Biochemist: The target is a STAS domain-containing protein from a Calditrichota bacterium, possibly just one domain of it.

Its sequence: MEYRSEVKDGILHIHISGNIIFEETADFSRYLDSLLTEEFSAAVLNFSGVTGITSSAIGAVIDFHQKLTAKGRTMRIEGMSEKAYSVFKYFKLDQLFPIER

The starting binder, a nanobody: QVQLVESGGGLVQAGGSLRLSCAASGFTLSEHIVYWYRQAPGKEREWVAAIFGSSGFTRYADSVKGRFTISRDNAKNTVYLQMNSLKPEDTAVYYCNVAIVLSGFGYSDYWGQGTQVTVSA

In silico complex, binder last:
């Protein structure tokens, strides 16, 4: 999996691609945590390149959302495929943060 | 083989407490999202509480918030639901549930057989 980010106009944009497997979850979580020191009020996770995600990786996204909320920041996901959205909706994550297709 | 076994149900007076257990085998609970659901007679199954992955983040349905607490013991591979200040409306069969997403976006959905909770007025 690959990820990159940029801050533009106070918004952290995170671009994620590939299959997010269990073995990569620790690196993914550390990457997300490293971004918390950046200056931004909102984060947008772009999922357009995501081809798969494990339960542990979903947990890392939820943990990031909690850390953002603790600092008064918001999070949303965009670019999500039908299949990815179905998984997130099954876990009721659409009730925690906005998810756009 | 993946298996979930609930226990701890019973009959209790309103205002009382019960602690439900969901013991898992065949997978590691702390790597997944675990849900408690309940189903009252003649009603649809409804979500009650969830505990998420390694972070241990918890969520609750509004109807149980402040009264119920979900927790996890990783050494025992077990999730608990502590139910306090029970009301007759909490009477239901309680189920634990996990969905395991392995690769791609496919998932397997596992349910226990349930444990009966009856709250008398």

Where is the site?

Structural biologist: Numbering sequentially along each chain, it covers the target's Val50 to Gln66 and Lys83 to Leu96 stretches, both part helix and part loop, plus Phe22. All structures and outcomes here are model predictions, not measurements.

Biochemist: The first step is Tyr35Phe + Phe57Ile in the binder. Tyr35 rests on the target's Phe91 and hydrogen-bonds to its backbone; Phe57 covers the target's Ile62, Gln66 and Leu96. Does predicted binding drop?

Structural biologist: Yes, it drops, and the binder cannot be placed reliably. Losing the hydroxyl or the broad ring could be responsible.

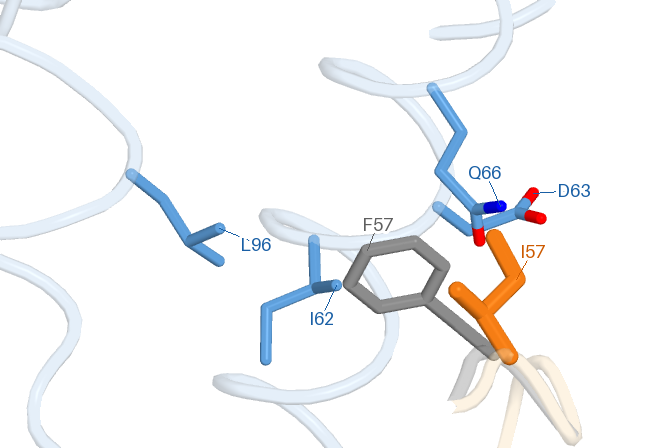
Phe57Ile, overlaid on the earlier pose near Ile62, Gln66 and Leu96, with the old side chain gray, the new orange and target residues blue. These views use one predicted model apiece and draw its polar contacts as dashes; the text counts only contacts that most of the models share.

Biochemist: Take Val101Ala + Tyr107Arg, in CDR3. Val101 touches the target's Thr54 and Phe91 and bonds through its backbone to the target's Ser55; Tyr107 lies against the target's Tyr90. Is this predicted to bind worse than the working design?

Structural biologist: Yes, worse, with no dependable pose. Both replacements probably sacrifice nonpolar packing.

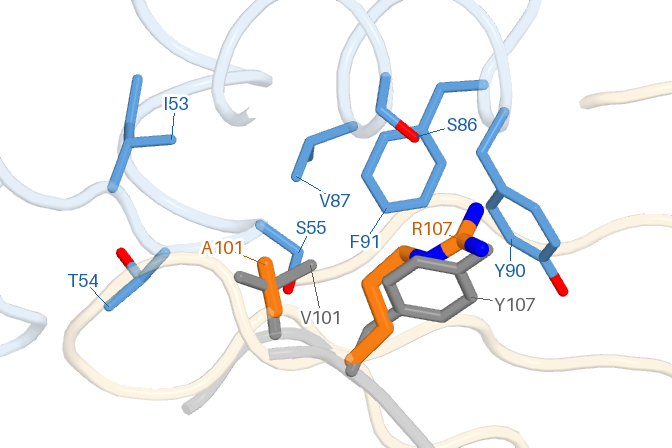
Val101Ala + Tyr107Arg beside the target's Thr54, Ser55, Tyr90 and Phe91.

Biochemist: Gly104 shares a backbone hydrogen bond with the target's Ile53, and Asp109 bonds to the target's Tyr90. With Gly104Thr + Asp109Asn, is the modelled complex more or less stable?

Structural biologist: Less stable, and its arrangement is uncertain. Threonine may restrict the loop, or neutral asparagine may accept the hydrogen bond less well.

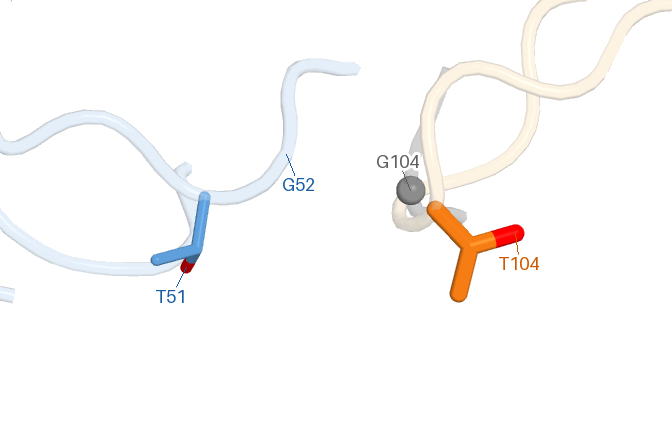
Gly104Thr near the target's Thr51 and Gly52.

Biochemist: Now Tyr35Phe + Phe105Met. Tyr35 holds the target's Phe91, while Phe105 nestles between the target's Val50 to Ile53 loop and Lys83, Ala84 and Val87. Does computed binding fall?

Structural biologist: It falls, without a trustworthy pose. Flexible methionine may fill that pocket poorly, but the missing hydroxyl is equally suspect.

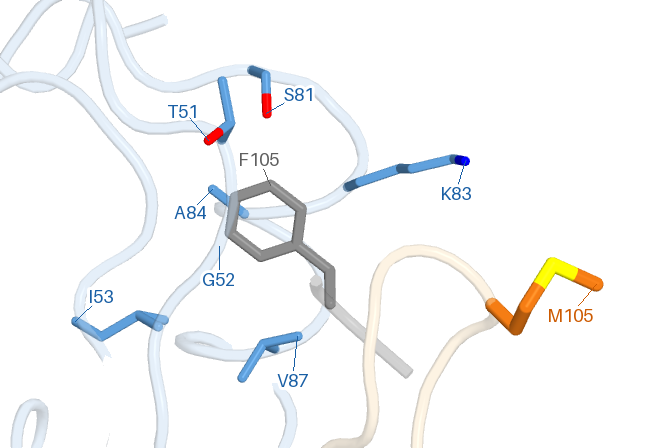
Phe105Met, overlaid on the earlier pose near the target's Ile53, Lys83 and Val87.

Biochemist: Gly106 makes no lasting target contact. Is Gly106Asp expected to bind worse?

Structural biologist: No, better, and it becomes the working design. Aspartate has no lasting contact either, so the contacts don't explain this. Attraction to the target's nearby Lys83 is one possibility.

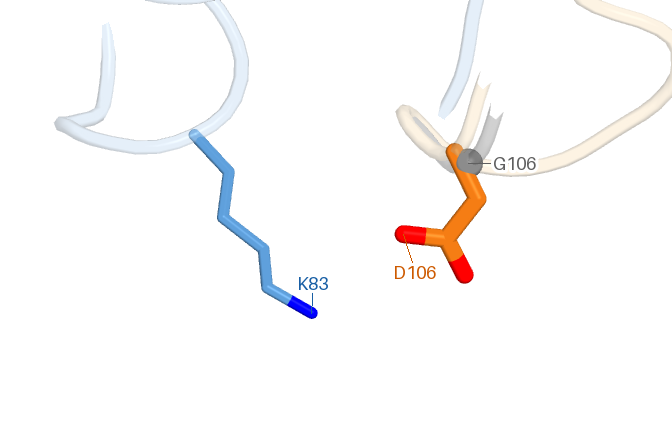
Gly106Asp with the target's Lys83.

Biochemist: Consider Phe52Tyr + Ala99Pro. Phe52 meets the target's Ile62 and Leu93; Ala99 touches the target's Tyr90 and Phe91, with a backbone bond to its Ser55. Is the predicted complex more or less stable?

Structural biologist: More stable, so both carry forward. Tyr52 contacts Ile62 and Leu96, and the binder's Arg59 gains a hydrogen bond to the target's Gln95. Pro99 gives up the backbone bond but keeps both aromatic neighbours, and may stiffen CDR3. Either replacement could be the helpful one.

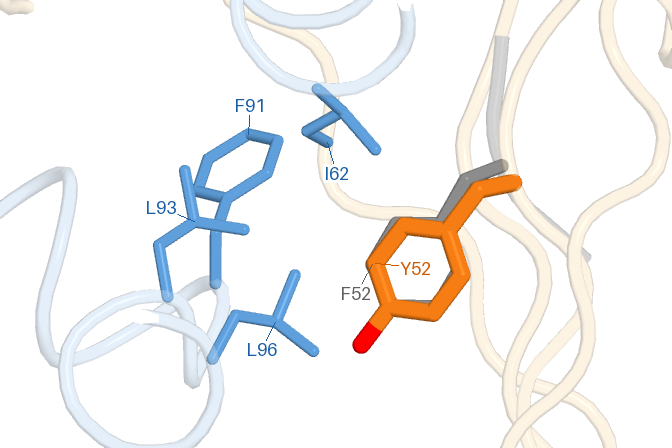
Phe52Tyr among the target's Ile62, Phe91, Leu93 and Leu96.

Biochemist: What about Ile33Val + Tyr52Phe + Gly104Arg? On the target, Ile33 touches Ile62 and Phe91, Tyr52 touches Ile62 and Leu96, and Gly104 bonds to the Ile53 backbone. Does modelled binding drop?

Structural biologist: It does. Arg104 preserves the backbone bond, but Val33 loses Ile62, Phe52 returns to Leu93, and the binder's Arg59 lets go of Gln95. That is consistent with tyrosine helping at 52, though it doesn't isolate the effect.

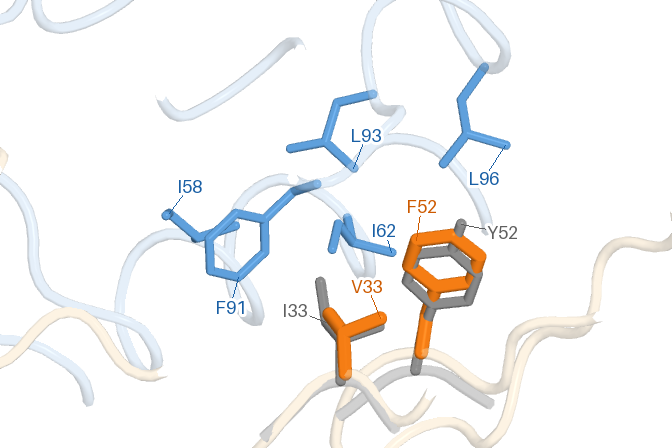
Tyr52Phe + Ile33Val near the target's Ile62, Phe91, Leu93 and Leu96.

Biochemist: Next is Tyr52Trp + Phe105Tyr. Tyr52 lies on the target's Ile62 and Leu96, and Phe105 fills the pocket by its Ile53 and Val87. Is predicted binding worse?

Structural biologist: Yes, worse. Tyr105 stays in the pocket and adds hydrogen bonds to the backbone of the target's Val50 and Gly52, but Trp52 has no steady contact. Tryptophan may be too bulky, so Tyr105 cannot be judged separately.

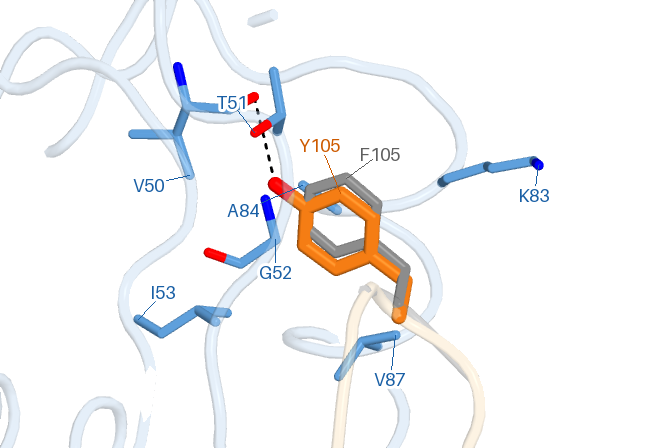
Phe105Tyr with the target's Val50, Gly52, Ile53 and Val87.

Biochemist: And Phe105Lys alone, replacing the ring in that same pocket? Is the computed complex more or less stable?

Structural biologist: Far less stable, with no reliable placement. Lysine presumably loses the ring's packing while bringing positive charge into a largely nonpolar pocket beside the target's Lys83.

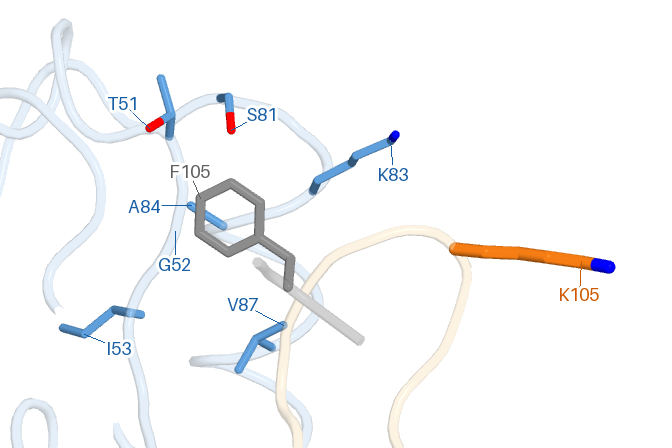
Phe105Lys, overlaid on the earlier pose near the target's Ile53, Lys83 and Val87.

Biochemist: Then Glu31Tyr + Val101Leu. Glu31 only grazes the target's Phe22, Ser55 and Ser56; Val101 contacts the target's Thr54, Ser55 and Phe91. Does expected binding drop?

Structural biologist: No, it climbs, and both are kept. Tyr31 settles against Phe22, while Leu101 gives up the Ser55 hydrogen bonds but reaches the target's Ile53 and Ile58. The binder's Asp106 forms a salt bridge with Lys83, and its Tyr107 gains Val87 and Phe91, although Gly104 loses its backbone bond and Phe105 loses Val87. Fuller nonpolar coverage plausibly outweighs those losses.

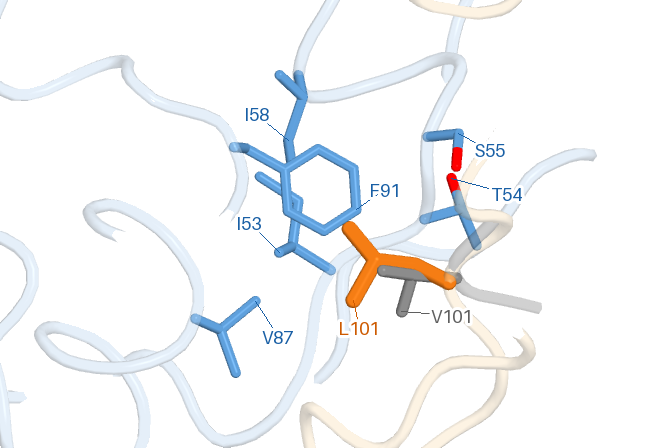
Val101Leu among the target's Ile53, Thr54, Ile58 and Phe91.

Biochemist: In Leu29Val + Ile33Ser + Ser54Gly, Leu29 has no regular target contact, Ile33 touches the target's Phe91, and Ser54 brushes its Asp63. Is the variant predicted to bind worse?

Structural biologist: No, better, and all three stay. Ser33 still touches Phe91; Val29 and Gly54 hold nothing steadily. The binder's Tyr52 now lies against Phe91 and bonds to its backbone, and Arg59 bonds to the backbone of the target's Lys92, while some packing by Tyr35, Tyr52 and Tyr107 disappears. Small serine may make room for the Tyr52 hydroxyl.

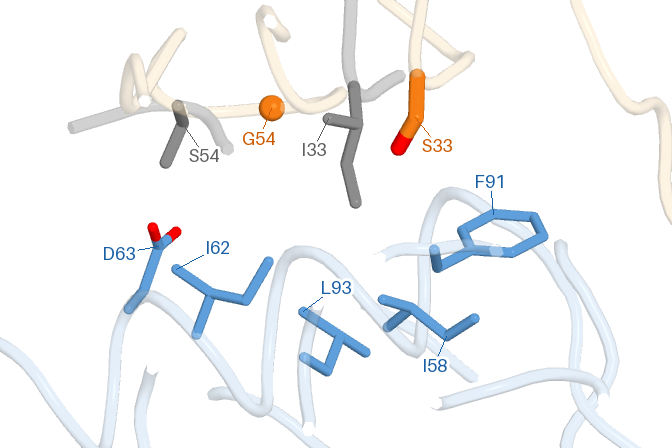
Ile33Ser + Ser54Gly near the target's Ile62, Asp63 and Phe91.

Biochemist: Take Pro99Ser + Leu101Ala + Leu102Gly. On the target, Pro99 meets Tyr90 and Phe91, Leu101 spans Ile53 to Ser55 and Phe91, and Leu102 skims Ile53. Is the modelled complex more or less stable?

Structural biologist: Much less stable. Ser99 retains only Phe91, Ala101 only Thr54, and Gly102 nothing steady. The binder also loses Tyr35's hydrogen bond, Asp106's salt bridge and Tyr107's packing on Tyr90. A smaller, floppier CDR3 probably loosens its neighbours too.

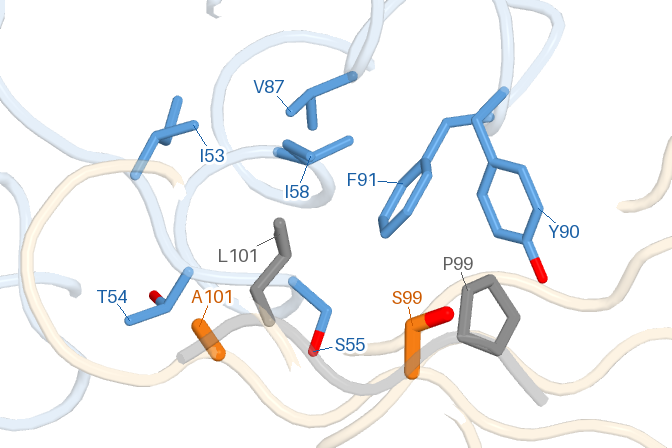
Leu101Ala + Pro99Ser facing the target's Ile53, Thr54, Tyr90 and Phe91.

Biochemist: Now Tyr31Glu + Phe57Ile + Pro99Glu. On the target, Tyr31 covers Phe22; Phe57 covers Ile62, Gln66 and Leu96; and Pro99 covers Tyr90 and Phe91. Does predicted binding fall?

Structural biologist: Yes, steeply, leaving no credible pose. Glutamates likely suit those aromatic surfaces badly, and isoleucine offers less area than phenylalanine, but their shares are unknown.

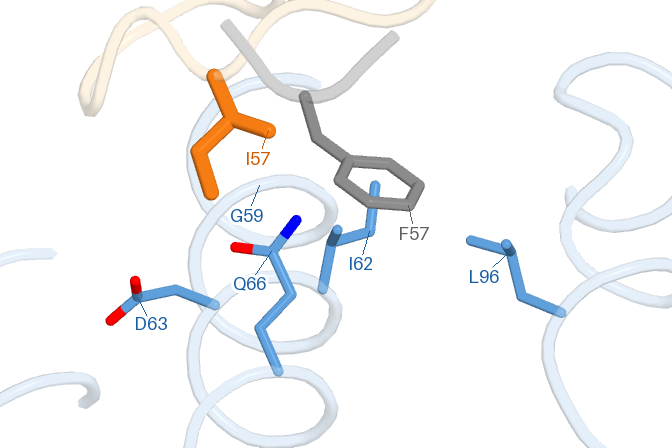
Phe57Ile near the target's Ile62, Gln66 and Leu96.

Biochemist: Ser33 touches the target's Phe91, while Tyr52 bonds to that residue's backbone and packs against it, Ile62 and Leu93. Is Ser33Arg + Tyr52His computed to bind worse?

Structural biologist: Yes, worse. Arg33 takes over the Phe91 bond and touches Leu93, while His52 shifts to the target's Ser55 and Gly59. The binder's Tyr31 and His32 gain hydrogen bonds, but its Ser55 loses one to Asp63, and its Arg59 loses those to Lys92 and Gln95. Long arginine may displace CDR2, or histidine may cover Ile62 too poorly.

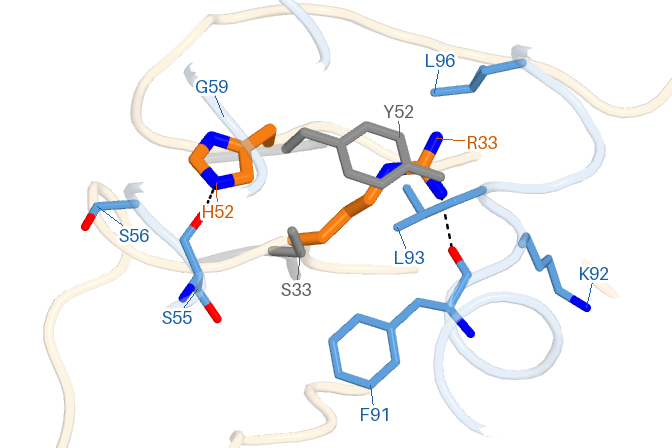
Tyr52His + Ser33Arg with the target's Ser55, Gly59, Phe91 and Leu93.

Biochemist: The binder's Gly56 has no persistent contact, and Leu102 just grazes the target's Ile53. With Gly56Asp + Leu102Arg, is the expected complex more or less stable?

Structural biologist: More stable, making this the working design. Neither new side chain holds the target. The binder's Ser55 gains packing on the target's Gly59, while Tyr52 loses packing on Phe91 and Arg59 on Leu96. These shifts offer no clear explanation.

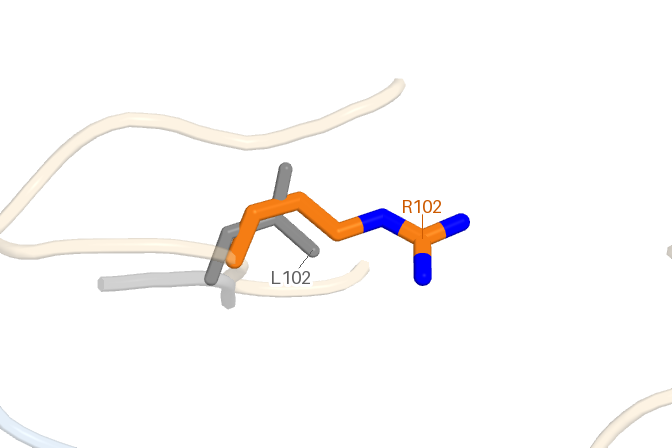
Leu102Arg, with no target residue close enough to draw.

Biochemist: What of His32Asn + Ser103Asp? His32 lightly touches the target's Ser55, and Ser103 has no steady partner. Does modelled binding drop?

Structural biologist: No, it holds about steady, and the working design stays unchanged. Asn32 is just as marginal and Asp103 has no partner either, so little seems at stake.

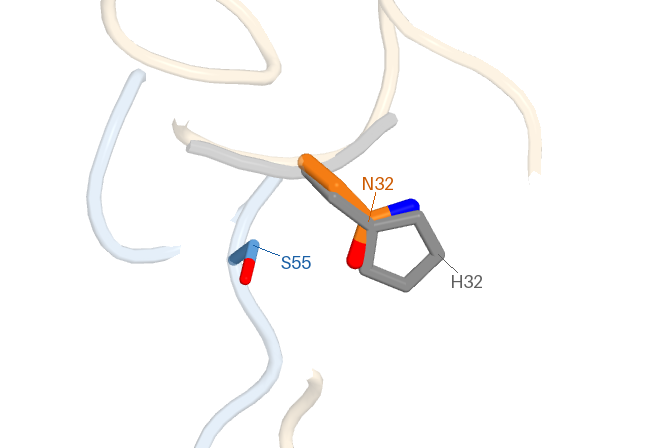
His32Asn beside the target's Ser55.

Biochemist: Which design comes out best overall?

Structural biologist: The one carrying Leu29Val + Glu31Tyr + Ile33Ser + Phe52Tyr + Ser54Gly + Gly56Asp + Ala99Pro + Val101Leu + Leu102Arg + Gly106Asp. It is predicted to bind far better than the start, with a confidently modelled interface.

Its sequence: QVQLVESGGGLVQAGGSLRLSCAASGFTVSYHSVYWYRQAPGKEREWVAAIYGGSDFTRYADSVKGRFTISRDNAKNTVYLQMNSLKPEDTAVYYCNVPILRSGFDYSDYWGQGTQVTVSA

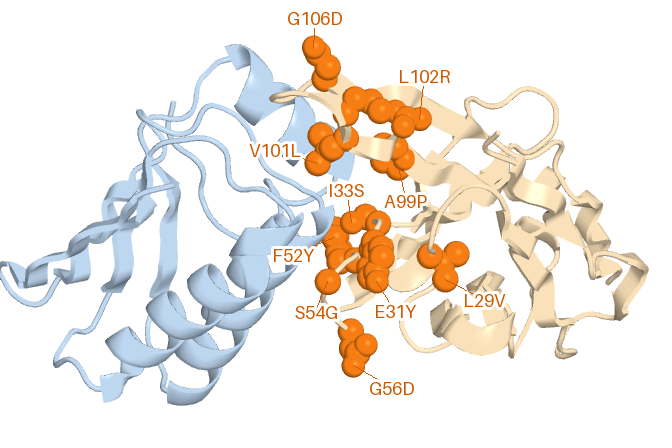
The whole final complex, target pale blue and binder pale orange, with side chains that differ from the start as orange spheres.

Biochemist: So what does this target want from a binder?

Structural biologist: The predictions favor close packing around the target's Tyr90 and Phe91, supplied by the binder's Pro99, Leu101 and Tyr107. They favor tyrosines at 35 and 52, whose hydroxyls can reach the Phe91 backbone, with small Ser33 alongside. Aromatic rings suit binder position 105 in the pocket by the target's Ile53 and Val87, position 57 over its Ile62 and Leu96, and position 31 against its Phe22.

Polar partners complete the interface: the binder's Asp106 for Lys83, Asp109 for Tyr90, Ser55 for Asp63, and Arg59 for Lys92 and Gln95. Only the benefit of Asp106 and the cost of Lys105 are isolated; the rest is inferred from combinations and contacts.

The predictions argue against lysine at 105 and, less directly, against shrinking 57 or 101, glutamate at 99, arginine at 33, and tryptophan or histidine at 52. Extra hydrogen bonds are no guarantee of better predicted binding when other contacts are lost.